The surface covered by this antibody Fv lay along two helical stretches of a WXG100 family type VII secretion target from Actinomycetes. It was largely polar, with acidic and basic side chains interspersed with leucines. All structures and binding effects described here were predicted by computation, and none was measured.

Target sequence: MSNLRGGNLEEMRLMSKMFSENAGKLNGIISVLNSRTAGSEHIWTGPAADRFRTAWSEARASFEKMRLALDEASTAVNKSAQNIETATR

Starting design: VH: QVQLVQSGAEVKKPGASVKVSCKASGYDFRIYFINWVRQAPGQGLEWMGWIYPSNGTTNYAQKVQGRVTMTADTSTSTAYMDLRSLRSDDTAVYYCAREYSPDSSYSYYAMDVWGQGTTVTVSS VL: DIVMTQTPLSLSVTPGQPASISCKSSQSLVSPAGISRLYWYLQKPGQPPQLLIYEASNRASGVPDRFSGSGSGTDFTLKISRVEAEDVGIYYCMQARQSPYTFGQGTKVEIK

Co-folded model of the target and the binder:
């Protein structure tokens, strides 16, 4: 079936949900790694350990931007689905 | 009006399985997620998973992963939750709920319509 | 898992007086554009839960305006400006930022 003029509402709702769900999974990954890195101060100290924790902090910022991008994509697809639903009335 | 009507109460022994049905009416069943939530006696609410009826895509809570199967029959507008290897701590009221939020482009996670609940008792 | 902590767990209110329920999450619930994936449900005695508030602050259809939600990030509040007899039940907050979706322990509201 062709979707040349709008989109398949059925597929778009699932797509939106899947992007949102994967943003949530990435959030879970970030949270676990951040907790383990923060807890490492108890077992690992010194200049090398400090450099590692600093590098993780920088990496975390990049992962947060990726999570944001997934959520924004989900929202955009969902908004388009709502517009299609309204327009086909 | 949107309605979810669930199957009747079940009494089961440990090790058995239960399959709860949830019949939807009043909306396009295919394109709205159905969540399953349970409530043990005197306890709070616990999310078990969701299903997208159109193609059967599911997402299960890790706690029940491996013991639960959620399915949907779009020809009868009915969702099913099958829980296997029952234990006494599976005793609960099981709810189905439709996920829908018409006013926001950022979230559809609201469970706006709930079934009446199905009591499942697991006892020796 | 995101842990949702409600306080108080029980609340006894004189009819016509305000009530306030706190819900705190172990992680931020904010999605893009500042929308929090935080939901409030009321379970009246003998009934299934019913949606009161979606996305922290929006009343669901048919919910009286004496109910209001507020908060962002990790700290959320449900307020009932004037408690009525039909408001008795257990109030739950729920997050849907991350699977598994998780509920607070519930706050039982009673009439004094």

Numbering runs sequentially along each chain. Residues marked heavy or light belong to the binder, and all others to the target. The starting design served as the current lead until a mutant displaced it.

If heavy Ser54 to Thr, heavy Ser104 to Trp and heavy Tyr109 to Phe were made, binding would probably be compromised. The pose shifted, and heavy Trp104 lay against Arg13, Asn78, Ala81 and Gln82 while hydrogen-bonding to Glu85. However, heavy Thr54 lost the serine's hydrogen bond to Glu10, and heavy Phe109 lacked the hydroxyl that had engaged Ser20 and Glu21. Those losses may have outweighed the added surface.

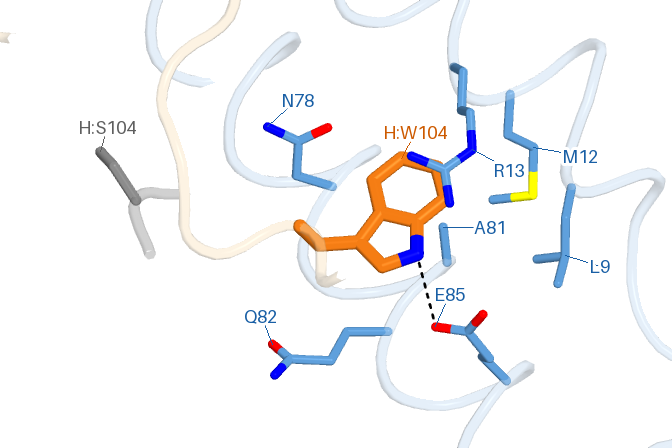
Heavy Ser104 to Trp near Arg13, Gln82 and Glu85, with the old binder overlaid on the new pose, the old side chain gray, the new orange and target residues blue. Throughout, dashed lines are the polar contacts of just the one model drawn; only those that persist from model to model count as bonds in the text.

The mutant with heavy Ser54 to Gly and heavy Tyr108 to Phe was predicted to keep roughly the affinity of the current lead. Glycine gave up the Glu10 contact, and the ring at heavy 108 moved from Asn78 to Lys17. The hydrogen bond from heavy Ser54 therefore seemed dispensable, at least in this pairing.

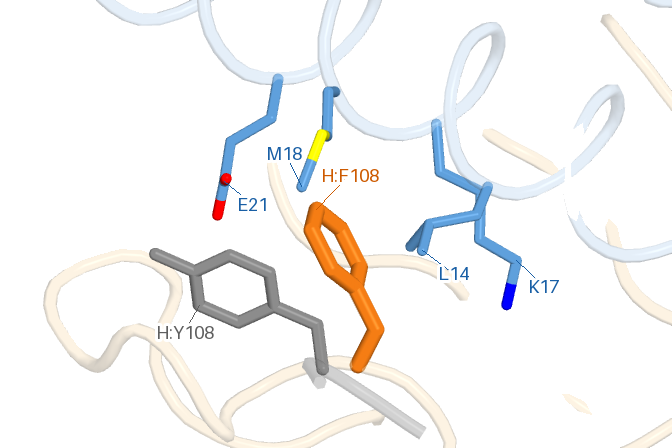
Heavy Tyr108 to Phe near Leu14, Lys17 and Glu21, with the old binder overlaid on the new pose.

Introduced into the current lead, heavy Ser105 to His and heavy Tyr109 to Glu impaired modelled binding. No reliable placement emerged, so the new contacts were unknown. Heavy Ser105 had bonded to Asn78 through its backbone, while heavy Tyr109 had rested against Lys17. A glutamate there would lack the ring and could be repelled by Glu21.

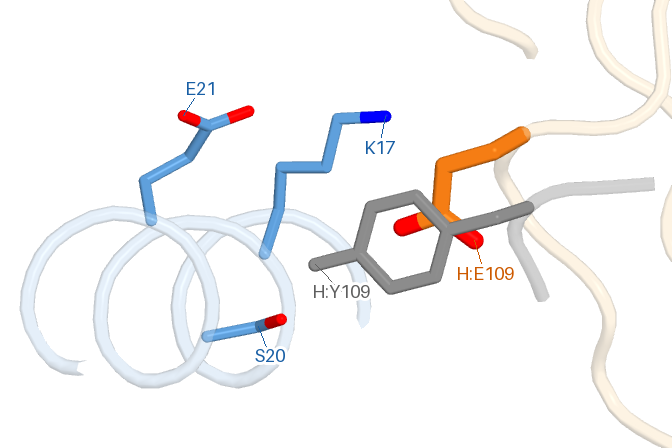
Heavy Tyr109 to Glu with the target's Lys17, Ser20 and Glu21.

Heavy Ser104 to Ile, heavy Tyr106 to Ser and heavy Tyr109 to Arg were worth a look, because they sharply impaired predicted binding. The complex could not be modelled with confidence. The swaps removed the rings covering Thr75 and Lys17, and a positive charge at heavy 109, although complementary to Glu21, did not rescue the combination.

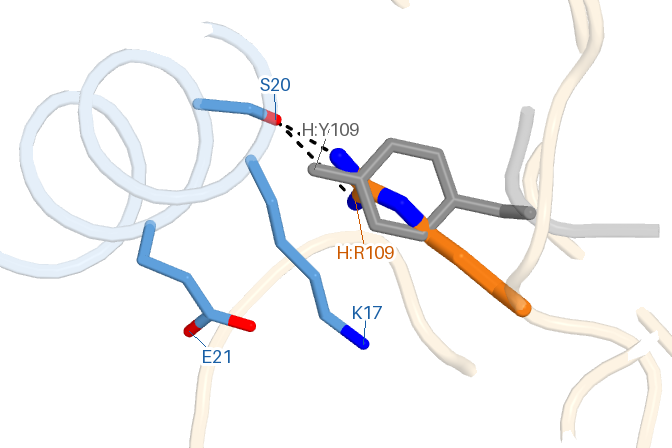
Heavy Tyr109 to Arg beside Lys17, Ser20 and Glu21.

Binding after heavy Ser54 to Leu and light Arg97 to His was computed to be worse than that of the current lead. Leucine still touched Glu10 but could not hydrogen-bond to it. Histidine removed a like-charge encounter with Arg67, along with the packing there. Since glycine had been tolerated at heavy 54, bulk beside Glu10 was a possible cause, though neither swap was isolated.

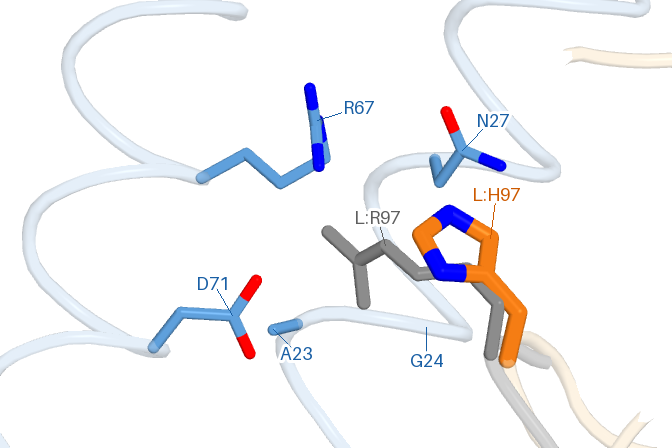
Light Arg97 to His near Gly24, Asn27 and Arg67.

With heavy Ser105 to Val, heavy Tyr109 to Ile and light Arg97 to Lys, binding would probably be severely compromised. The model gave no dependable pose. Isoleucine could not reproduce the tyrosine's hydrogen bonds, lysine kept a positive charge where arginine had faced Arg67, and branched valine may have constrained the loop near Asn78.

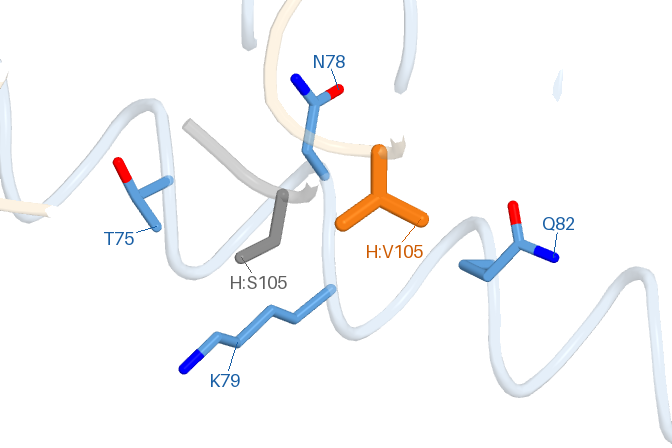
Heavy Ser105 to Val with Thr75, Asn78, Lys79 and Gln82.

The mutant carrying heavy Tyr32 to Glu, heavy Trp50 to Leu and light Pro32 to Ser was expected to lose much of its affinity. Its position on the target was uncertain. Heavy Tyr32 had leaned on Arg13, heavy Trp50 on Lys17 and Glu21, and light Pro32 on Leu68, Asp71 and Glu72. Rings can cover the aliphatic stems of charged residues, and losing such cover plausibly hurt.

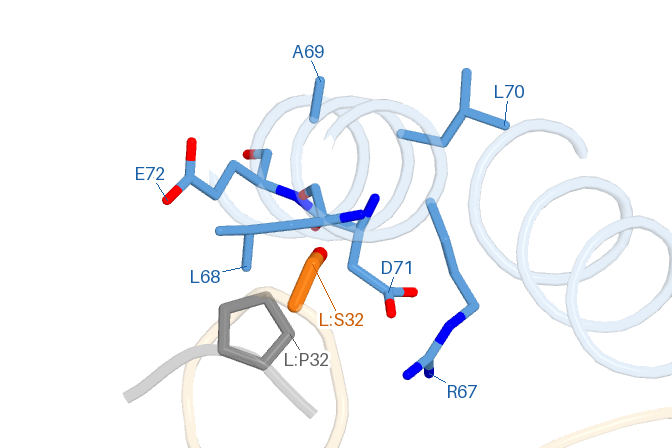
Light Pro32 to Ser near Leu68, Asp71 and Glu72, with the mutant overlaid on the earlier pose.

Placed in the current lead, light Gly34 to Ser and light Arg97 to Asn boosted predicted binding, and both were carried forward. Light 34 made no lasting contact before or after. Neutral light Asn97 only grazed Gly24 and Asn27, ending the like-charge approach to Arg67, and the pose shifted as heavy Tyr52 settled against Glu10. Relief of repulsion was plausible, although the earlier histidine mutant showed that removing the arginine guaranteed nothing.

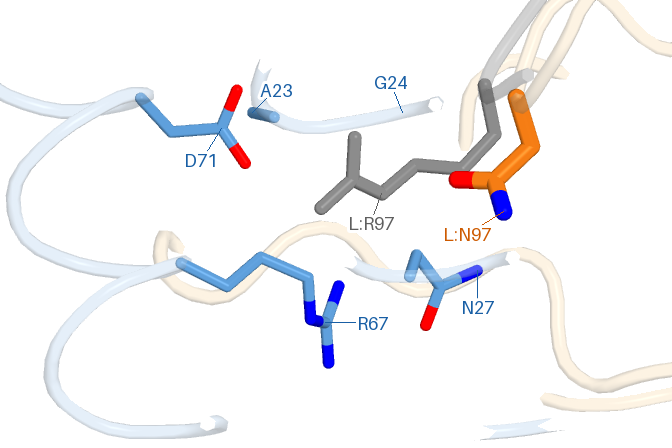
Light Arg97 to Asn near Gly24, Asn27 and Arg67.

Heavy Phe33 to Ser with heavy Glu99 to Arg merited attention for a steep fall in modelled binding. No convincing complex formed. The phenylalanine had covered Leu14 and Lys17, and the glutamate had formed a salt bridge with that lysine. The pair thus probably stripped Lys17 of cover while confronting it with a like charge.

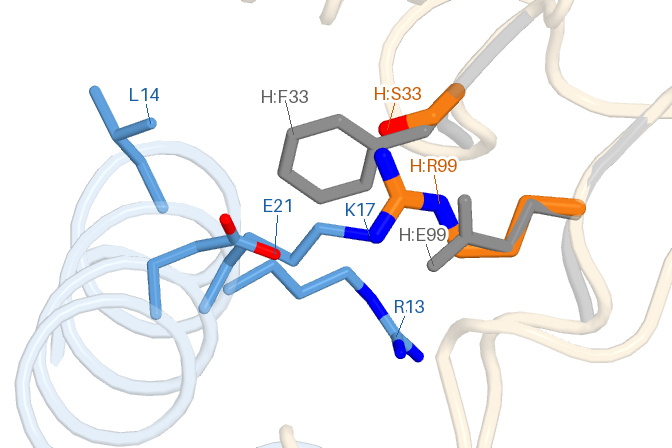
Heavy Phe33 to Ser and heavy Glu99 to Arg near Leu14 and Lys17, with the mutant overlaid on the earlier pose.

Predicted binding after heavy Asn55 to Ser and light Val30 to Ile was on par with that of the current lead. Heavy 55 only brushed Leu14 in either form. Light Ile30 lost the valine's backbone hydrogen bond to Arg67, apparently at little net cost. Neither swap was kept at this point.

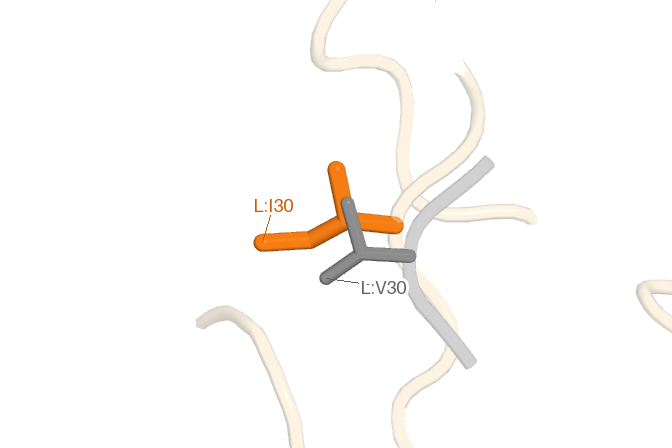
Light Val30 to Ile, with no target residue close enough to be drawn.

Were heavy Tyr109 to Phe and light Arg37 to Leu made, binding would likely be badly compromised. The ring stayed against Lys17 and Ser20 but no longer hydrogen-bonded to Ser20 or Glu21. Light Leu37 fell out of contact, forfeiting the arginine's hydrogen bond to Ser20 and salt bridge with Asp71. New bonds from heavy Trp50 and light Tyr101 evidently did not compensate.

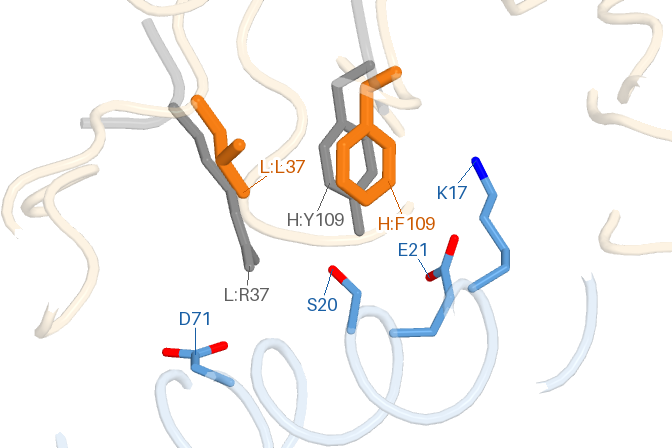
Heavy Tyr109 to Phe and light Arg37 to Leu with Lys17, Ser20, Glu21 and Asp71.

The mutant with light Arg37 to Tyr and light Asn97 to Leu was computed to hold about the same affinity, leaving the current lead in place. Tyrosine dropped the Ser20 contact and replaced the Asp71 salt bridge with a hydrogen bond, while light Leu97 remained peripheral. Heavy Ser101 and heavy Pro102 gained bonds to Asn78 and Gln82, respectively. A neutral donor appeared able to serve Asp71 here.

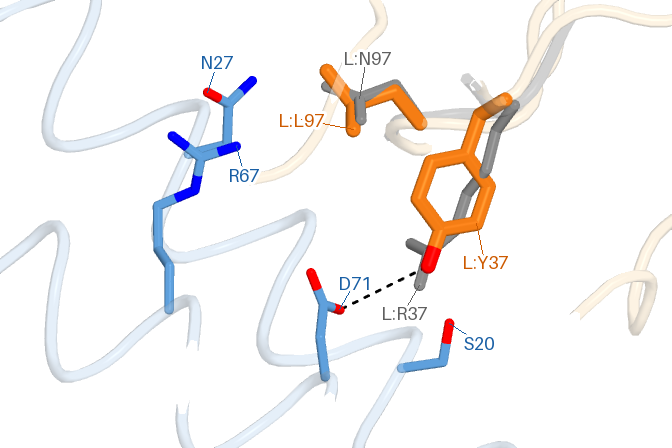
Light Arg37 to Tyr and light Asn97 to Leu near Ser20, Arg67 and Asp71.

Built into the current lead, heavy Tyr32 to Pro and light Asn97 to Arg weakened predicted binding. Proline lost the tyrosine's hydrogen bond to Glu85. The restored arginine reached Asp71 but again sat close to Arg67, while light Arg37 lost its own bridge to Asp71 and heavy Tyr109 its bond to Glu21. The new salt bridge may merely have displaced an existing one.

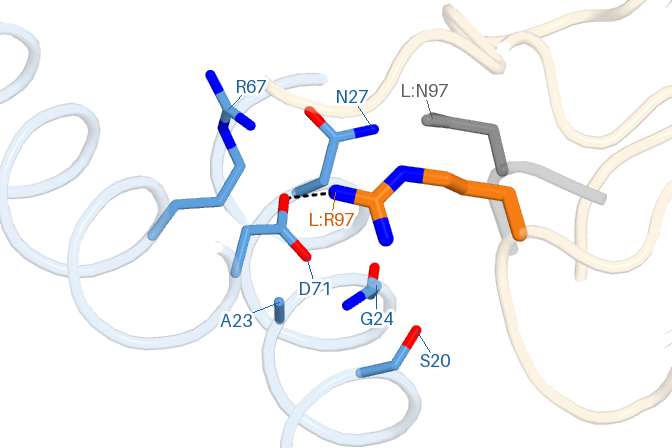
Light Asn97 to Arg near Asn27, Arg67 and Asp71.

Heavy Ser107 to Tyr, light Ala33 to Phe and light Asn97 to Leu deserved a look, since they improved modelled binding, and this mutant became the current lead. Where the small residues had made no stable contact, heavy Tyr107 now lay across Ser20, Asp71 and Thr75, and light Phe33 against Glu72 and Thr75. Light Leu97 stayed marginal. The heavy CDR3 loop gained bonds to Asn78, Lys79 and Gln82, though light Arg37 released Ser20. The added aromatic cover was the likeliest explanation, but no mutant isolated it.

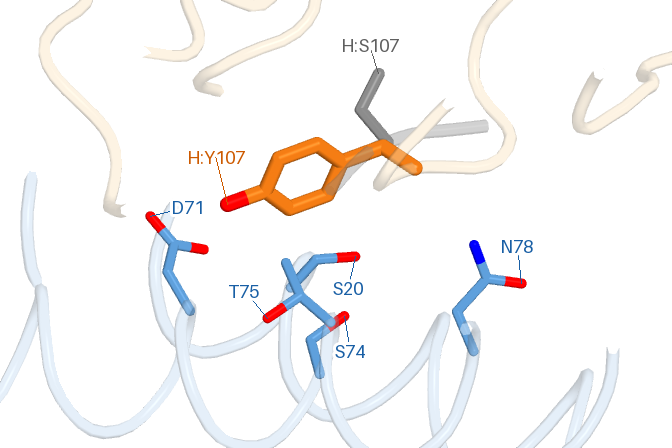
Heavy Ser107 to Tyr with Ser20, Asp71, Ser74 and Thr75.

Binding after heavy Tyr32 to Gln, heavy Glu99 to Asn and heavy Asp103 to Gly was predicted to be far worse than that of the current lead. No trustworthy pose was found. The original residues had engaged Arg13 and Glu85, Lys17, and Lys79, respectively. Loss of the Lys17 salt bridge was again a suspect, and glycine may have loosened the loop.

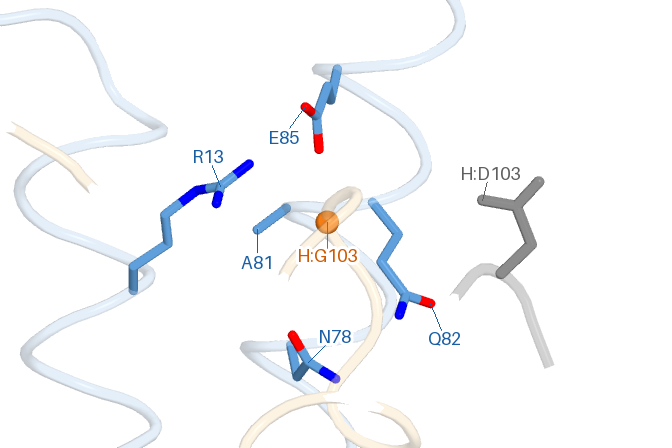
Heavy Asp103 to Gly near Asn78, Gln82 and Glu85, with the mutant overlaid on the earlier pose.

If heavy Ile31 to Val, heavy Ser104 to Gly and light Pro32 to Leu were made, binding would probably suffer greatly. Heavy Val31 preserved the contacts with Glu10 and Arg13, but light Leu32 only skimmed Leu68, abandoning the proline's fit against Asp71 and Glu72. Heavy 104 hardly touched the target either way, yet its neighbours lost their hold on Lys79. Altered shape in either loop could have been responsible.

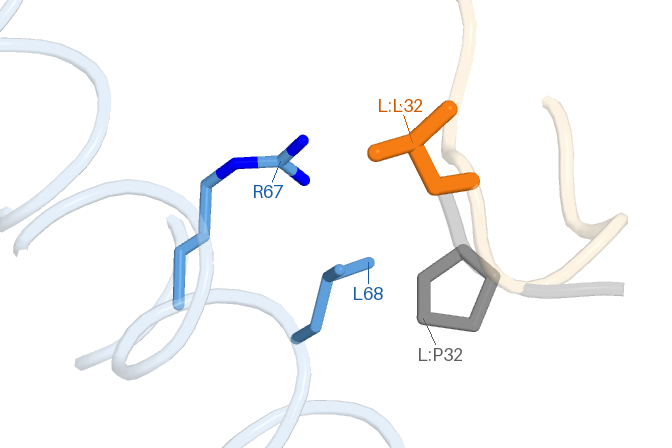
Light Pro32 to Leu near Arg67 and Leu68, with the old binder overlaid on the new pose.

The mutant with heavy Asn55 to Ser and light Arg37 to Lys was predicted to gain affinity, and both swaps entered the current lead. Lysine retained the Asp71 salt bridge, and heavy 55 remained at the fringe of Leu14. Elsewhere, heavy Asp103 gained a salt bridge with Arg89 and heavy Tyr108 met Ser16. The contacts at the swapped positions did not explain the gain.

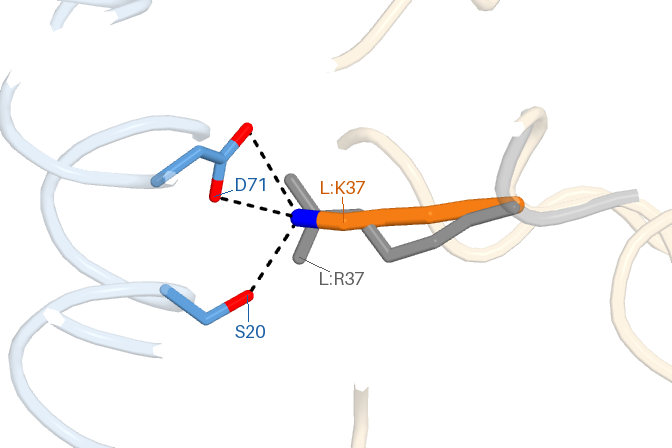
Light Arg37 to Lys with Ser20 and Asp71.

Swapped into the current lead, heavy Ser54 to Asp and heavy Tyr108 to Gly greatly impaired computed binding. The placement became unreliable. Aspartate put a negative charge where serine had bonded to Glu10, and glycine removed a ring lying against Arg13, Ser16 and Asn78. Repulsion and lost packing could each have contributed.

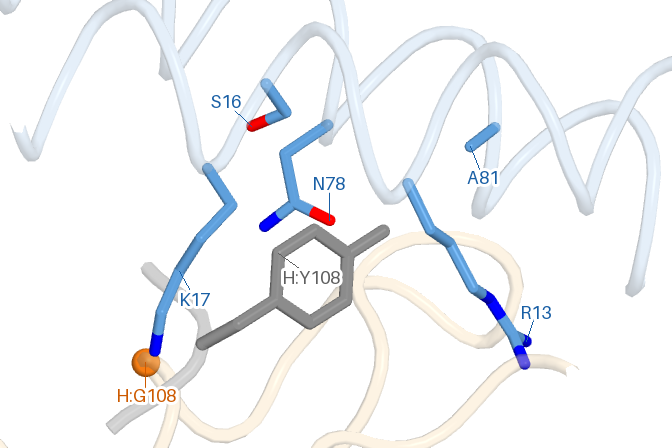
Heavy Tyr108 to Gly near Arg13, Ser16 and Asn78, with the mutant overlaid on the earlier pose.

The best design overall carried heavy Asn55 to Ser, heavy Ser107 to Tyr, light Ala33 to Phe, light Gly34 to Ser, light Arg37 to Lys and light Arg97 to Leu. It was predicted to bind far better than the start, with a confidently modelled interface.

Final design: VH: QVQLVQSGAEVKKPGASVKVSCKASGYDFRIYFINWVRQAPGQGLEWMGWIYPSSGTTNYAQKVQGRVTMTADTSTSTAYMDLRSLRSDDTAVYYCAREYSPDSSYYYYAMDVWGQGTTVTVSS VL: DIVMTQTPLSLSVTPGQPASISCKSSQSLVSPFSISKLYWYLQKPGQPPQLLIYEASNRASGVPDRFSGSGSGTDFTLKISRVEAEDVGIYYCMQALQSPYTFGQGTKVEIK

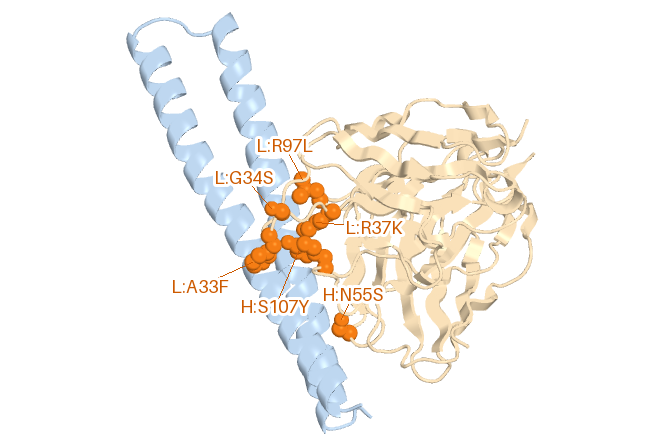
The whole final complex, with the target pale blue, the binder pale orange and side chains that differ from the start as orange spheres.

Although swaps were always tested in groups, the predictions favored aromatic cover over Arg13, Leu14 and Lys17 from heavy Tyr32, heavy Phe33 and heavy Trp50, with heavy Glu99 pairing with Lys17. They favored tyrosine at heavy 109 for Ser20 and Glu21, since every mutant replacing it fared worse. Along the other helical stretch they favored rings at heavy 106, heavy 107, heavy 108 and light 33, proline at light 32, and a donor to Asp71 at light 37, with lysine in the best design. They disfavored positive charge at light 97 beside Arg67, larger or acidic residues at heavy 54 beside Glu10, and glycine at heavy 103, 104 or 108.